Side-chain changes in a minibinder against a tautomerase-like protein

The starting design is a 91-residue minibinder that lays a strand and a helix against a 4-oxalocrotonate tautomerase-like domain-containing protein from Alphaproteobacteria. Every structure and binding outcome here is computed, not measured.

Target: MLMKLGAAPVRVRSPGNPWEEKTMPIVTVAIPEGVYTRAQKDTLIGELTDAIVRVGGEKQRAITRVMIQDYPEGNWGSGGKTFVRTPPAGGD

Starting binder: SEDDDEVWLPIKVTVNFNRPISRKAMKRIRERVEKAVEEAAAEEAKSDPSKALVLFAFLANKLYADADDEDADDEASSATFTLLIKLKRKD

This is the structural model for those sequences.
Amino acid sequence: MLMKLGAAPVRVRSPGNPWEEKTMPIVTVAIPEGVYTRAQKDTLIGELTDAIVRVGGEKQRAITRVMIQDYPEGNWGSGGKTFVRTPPAGGD
Amino acid sequence: SEDDDEVWLPIKVTVNFNRPISRKAMKRIRERVEKAVEEAAAEEAKSDPSKALVLFAFLANKLYADADDEDADDEASSATFTLLIKLKRKD
């Protein structure tokens, strides 16, 4: 095939970042307990999966894993104080 | 007043791959992770208005901090994105 001078413009051989099927994304999300409801967590899992798929391609959807790790109320803090969502009512 | 009504909570998103991913792709993932966290936070405000969540995200990309993609040859197999969200405590 002789396609010398005057050939149509050649697309760059770099199609957007399509990942191979063997690329296996794992997304871990650490959230303080009680910040997201069950429905919000379900939405988060879906939206994070979509974020990966929109960058890596639809084949990534089936092999993307999302794990949410809740930190119990006693396991996180701010300003040097342990955060409690429900103030003590009379325990102290 | 921020002492009474507001607390800033870190949400840490770590993305791991079994192979290196370009910095440009990680930047695109970061941007969409920001949107995912925000959209999920907004999803449920109707069902429990007493837990109104005001989202204000500040991302720090520990692996790559440059905003330009002129040198987007670097690759990494993981990135951690830390977002700060603002929880408004109601009386």

The binder's first strand pairs with a target strand, with backbone hydrogen bonds from binder K12, T14 and N16 to target A30, T28 and I26. Its first helix lies along the target helix that carries L44, L48 and V55. All changes are in the binder, and each mutant is compared with the parent sequence, meaning the best design so far.

1. I11S+A25Y+A36E. Strand residue I11 rests on target I31 and Y36. In the helix, A25 grazes target W19 and V55, and A36 meets target E47 and L48. The mutant ranks far lower, with no reliable pose. Serine probably gives up hydrophobic packing, while glutamate may repel target E47.

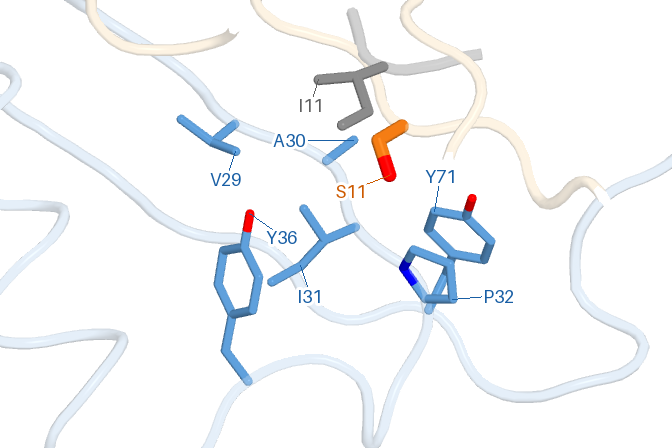
I11S near target I31 and Y36, with the old side chain gray, the new one orange and target residues blue. Here and below, any dashes link polar atoms that lie close in one sampled model; the text goes by what most predictions agree on, which may be fewer bonds.

2. T14I+F17L+I21L. T14 pairs with target T28, F17 sits on target W19 and P25, and loop residue I21 also touches that tryptophan. This one is predicted to bind worse. The backbone pairing survives, but L17 and L21 now meet target I52 and V55, respectively. Losing the packing around target W19 is a plausible cost.

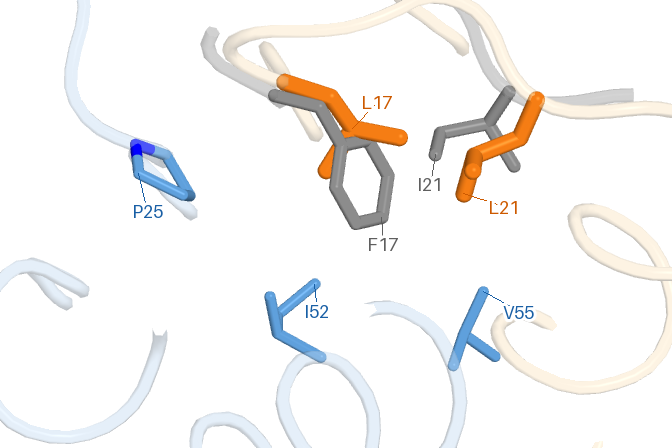
F17L+I21L with target P25, I52 and V55, the old binder overlaid on the new pose.

3. K12Y+A41V+K51H. The backbones of K12 and A41 bond to target A30 and Q40, respectively, while loop residue K51 has no lasting partner. The modelled interface deteriorates. Y12 adds packing on target A30 and W76, V41 touches target Y36, and H51 bonds to target V35. Binder A36 loses target L48 and binder V37 its bond to target Y36, so the helix may sit less well.

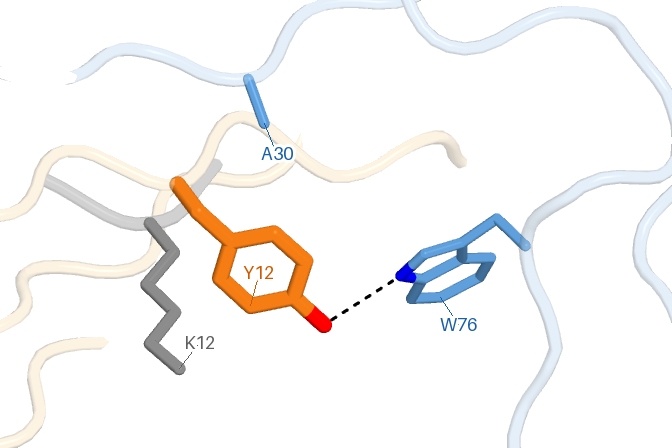
K12Y beside target A30 and W76.

4. V13N+I21V+I29Y. V13 lies against target V29, I21 against target W19, and helix residue I29 among target W19, I52 and V55. By the model, binding is far less likely, and no dependable placement emerges. Asparagine brings polarity to a hydrophobic contact, and tyrosine may be too large for its niche.

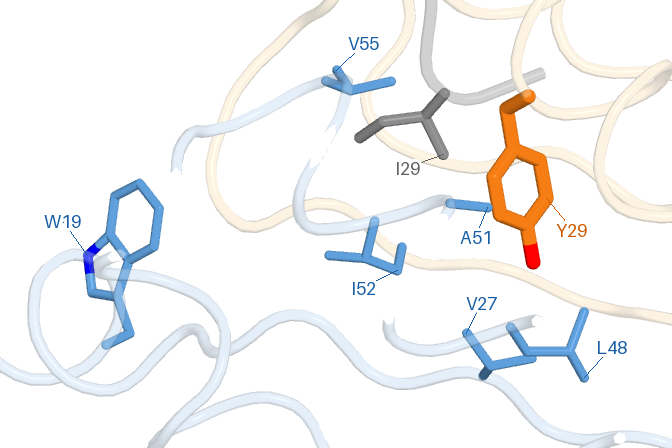
I29Y among target W19, L48, I52 and V55.

5. N18L+R19Q+L53K. Of these loop residues, N18 hydrogen-bonds to the backbone of target K22 and M24, R19 forms a salt bridge with target E20, and L53 has no regular contact. The mutant comes out behind in the prediction. L18 makes a backbone bond with target T23, but neutral Q19 only brushes that loop. The lost polar interactions probably matter.

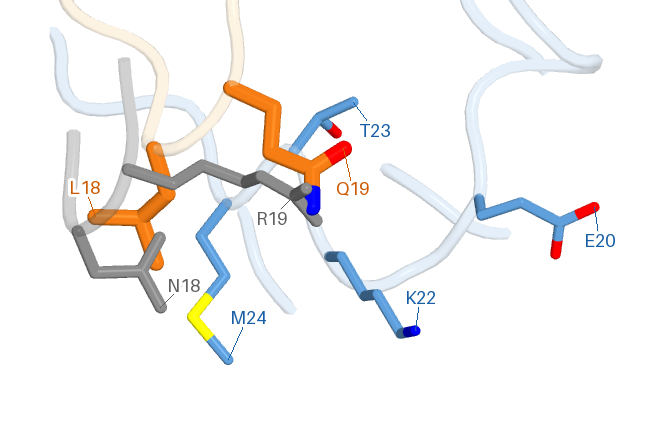
N18L+R19Q beside target E20, K22, T23 and M24.

6. I21V+R28F+A36R. I21 touches target W19, while in the helix R28 leans on target V55 and A36 on target E47 and L48. Predicted binding is much worse, and the binder finds no convincing position. Arginine could complement target E47, yet its bulk may crowd the helices; the other changes could also contribute.

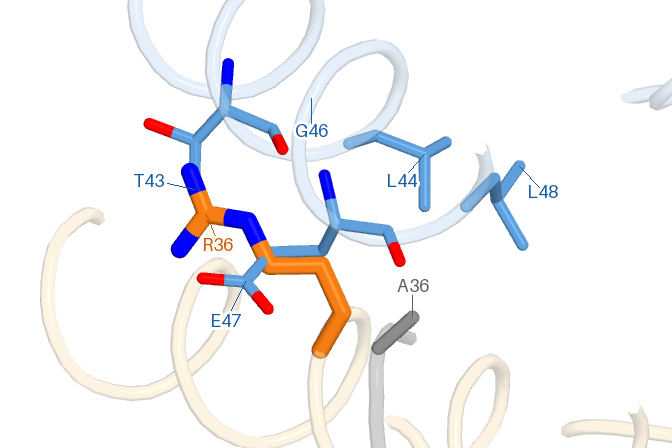
A36R near target L44, E47 and L48.

7. N16D+E44H. N16 pairs with target I26, and loop residue E44 rests on target T37 and Q40. The pair ranks lower. D16 keeps the pairing and H44 bonds to the backbone of target V35, but the binder shifts. Its F17 leaves target W19 and P25 for I52, which may explain the decline.

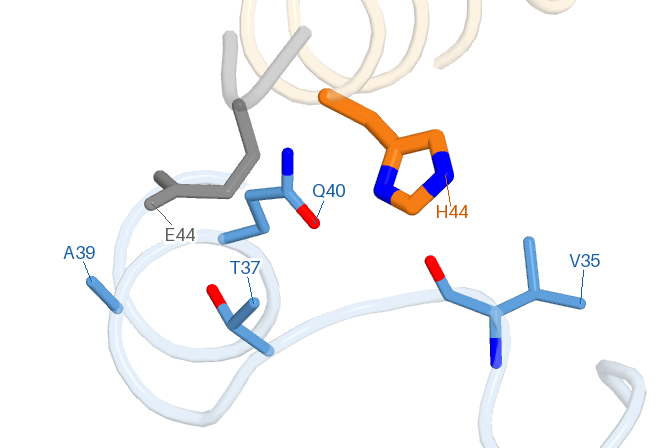
E44H with target V35, T37, A39 and Q40.

8. I11D+T14I+V37M. I11 contacts target I31 and Y36, while the backbones of T14 and V37 bond to target T28 and Y36. The mutant falls far behind in the prediction, without a trustworthy pose. Since T14I preserves strand pairing in mutant 2, a charge at hydrophobic position 11 is a stronger suspect, though V37M is not excluded.

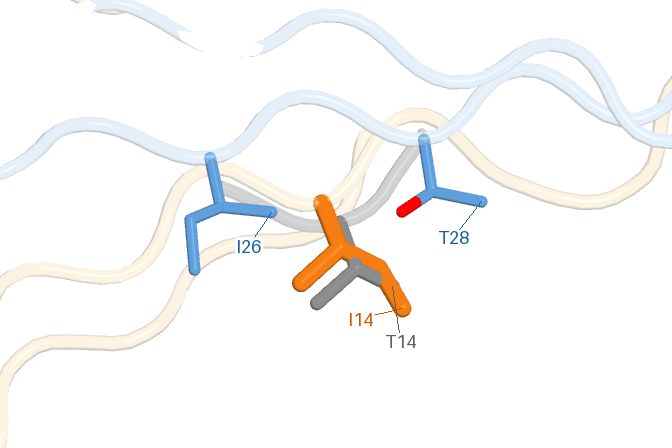
T14I next to target I26 and T28.

9. I29G+E39D. Both are helix positions: I29 nestles against target W19, I52 and V55, and E39 lies near the similarly charged target E47. This mutant is much less likely to bind, by the model, which cannot place it reliably. Glycine presumably empties the hydrophobic niche and loosens the helix.

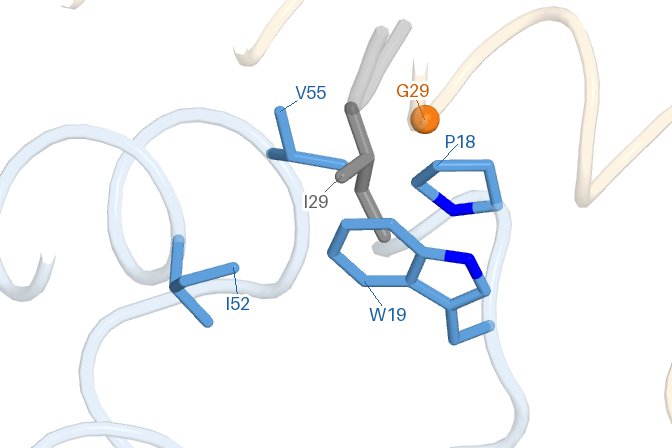
I29G facing target W19, I52 and V55.

10. A36K+L53V. A36 sits against target E47 and L48, and L53 has no consistent partner. The modelled interface gets worse. K36 does form a salt bridge with target E47, but a turn away, binder A40 loses target T43 and L44. The long side chain seems to gain its charge pair at the expense of close helix packing.

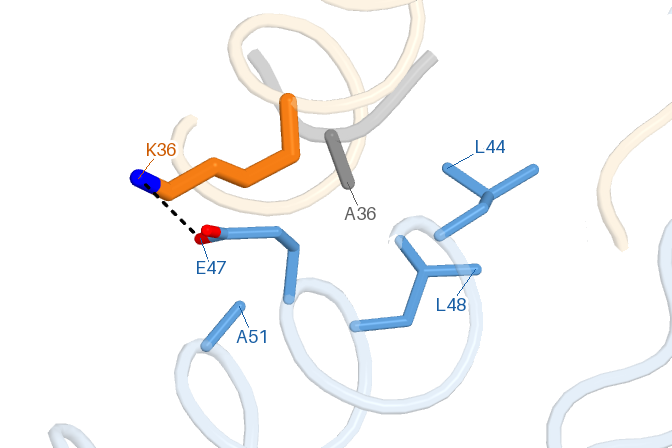
A36K with target L44, E47, L48 and A51.

11. V13A+N18D+R89T. V13 contacts target V29, N18 holds the target loop from K22 to M24, and R89 skims target R85 and P87. The result is predicted to bind worse. A13 hardly reaches target V29, D18 keeps only target M24, and T89 remains peripheral. Thinner strand packing and a looser hold on the loop may both count.

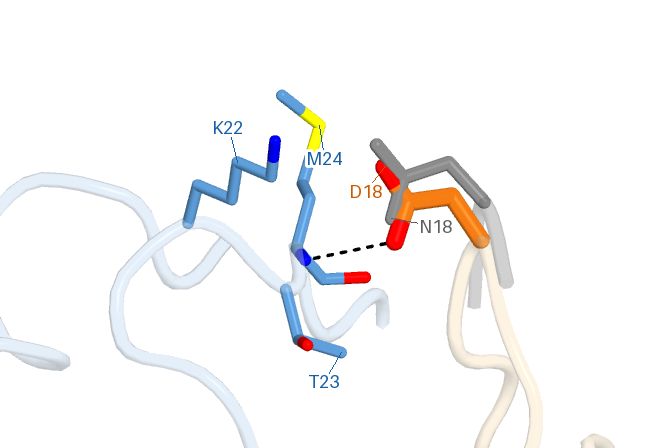
N18D beside target K22, T23 and M24.

12. F17W+N18M+I21F. F17 and I21 share target W19, and N18 bonds to the target backbone nearby. The mutant ranks much lower, and its pose is uncertain. Larger aromatics may overfill this corner, and methionine cannot reproduce asparagine's side-chain hydrogen bonds.

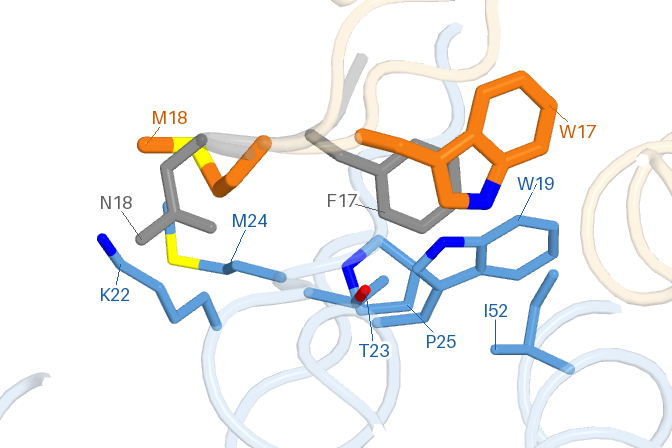
F17W+N18M near target W19, K22, M24 and P25.

13. I11V+L87V. I11 lies on target I31 and Y36, while L87, in the third strand, has no stable contact. The mutant comes out ahead in the prediction and becomes the parent sequence. V11 keeps target I31, V87 reaches target V35, and binder P10 engages target Y71 and W76. Valine suits strands and may let this end settle closer, although neither change is tested alone. Similar P10 contacts appear in lower-ranking mutants, so they are not enough by themselves.

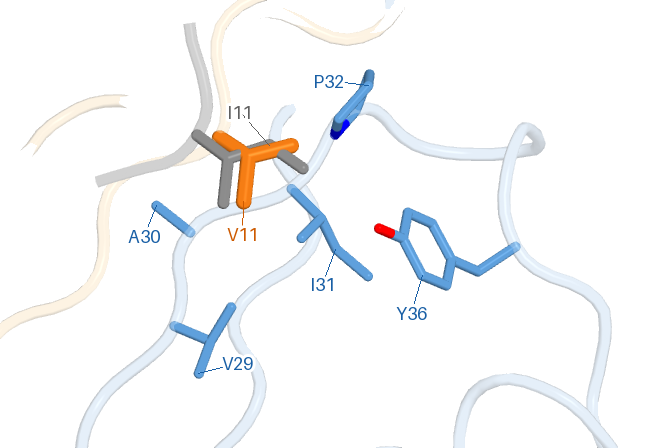
I11V with target V29, I31, P32 and Y36.

14. D5I+R28E+E44A. D5 has no steady partner, R28 touches target V55, and E44 now hydrogen-bonds to target T37 and rests on target A39. The modelled interface deteriorates. E28 loses its contact, A44 only grazes the target, and the binder shifts, taking its F17 off target W19 and P25. Contacts toward both ends of the helix may help hold it in register.

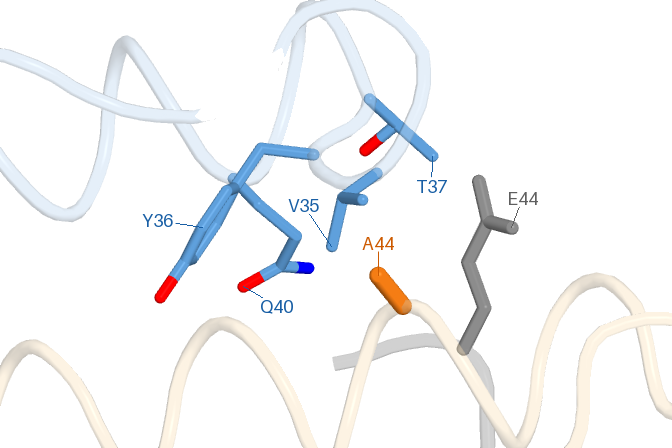
E44A near target V35, Y36, T37 and Q40, the old binder overlaid on the new pose.

15. L9A+R32E+E43V. Strand residue L9 touches target P32, W76 and F83. Helix residue R32 sits on target A51, close to the positive target R54, and loop residue E43 meets target Q40 and T43. This mutant is predicted to bind better, and all three changes enter the parent sequence. E32 forms a salt bridge with target R54, V43 covers target A39, Q40 and T43, and A9 retains target P32 and W76. Turning repulsion into attraction is an appealing explanation, but its share cannot be separated.

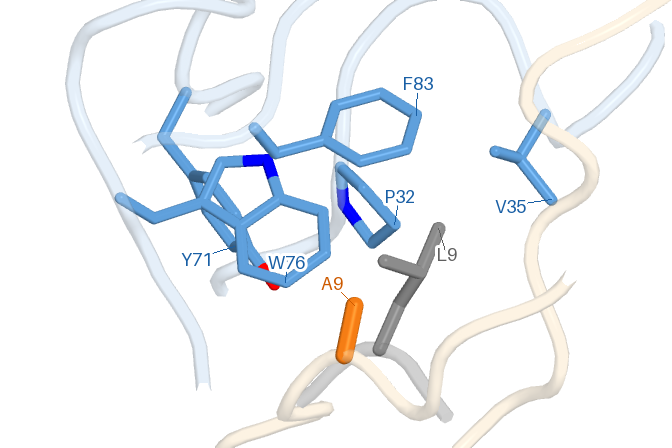
L9A among target P32, W76 and F83.

16. F17L+K88R+D91Q. F17 rests on target W19 and P25, the K88 backbone bonds to target R85, and terminal D91 has no lasting contact. The mutant ranks far lower. L17 keeps target P25 but loses W19, R88 drops the backbone bond, and binder P10 parts from target Y71. Weakening both ends of the interface may account for the size of the decline.

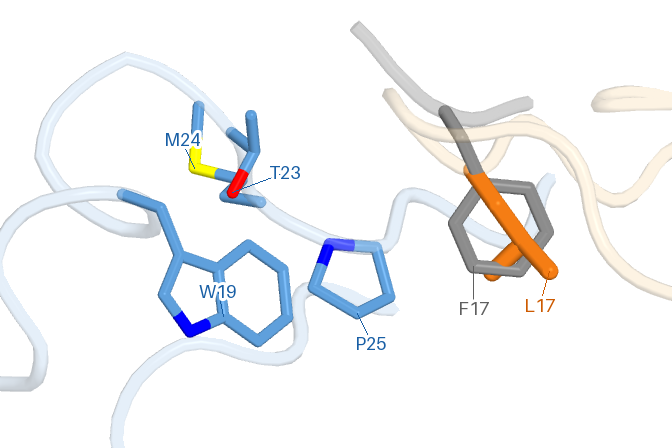
F17L beside target W19, T23, M24 and P25.

The best design overall is mutant 15, which carries L9A+I11V+R32E+E43V+L87V relative to the start and has a confidently predicted interface.

Final binder: SEDDDEVWAPVKVTVNFNRPISRKAMKRIREEVEKAVEEAAAVEAKSDPSKALVLFAFLANKLYADADDEDADDEASSATFTLLIKVKRKD

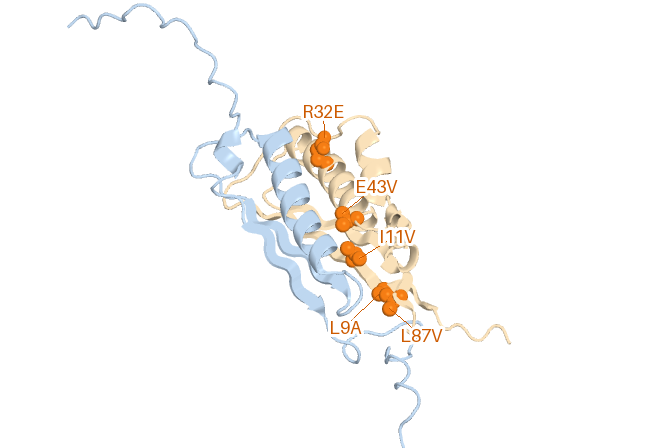
The final complex, with the target pale blue, the binder pale orange and side chains that differ from the start as orange spheres.

The predictions favor a binder that pairs with the target strand through the backbone at positions 12, 14 and 16, with compact hydrophobics such as valine at 11, 13 and 15. They favor binder F17, I21 and I29 around target W19, asparagine at 18 for the adjoining target loop, and alanines at 36 and 40 where the helices meet. At the edges, the preferred combination puts binder E32 opposite target R54, V43 against the target helix, and A9, P10 and V87 on the target patch formed by P32, V35, Y71, W76 and F83.

Because the changes come in groups, the cautions are inferences. The predictions argue against polar residues at binder positions 11 and 13, markedly smaller or larger side chains at 17 and 29, long charged ones at 36, and giving up the contacts of R28 and E44. An added contact seems of little use if it disturbs the helix packing or uncovers target W19.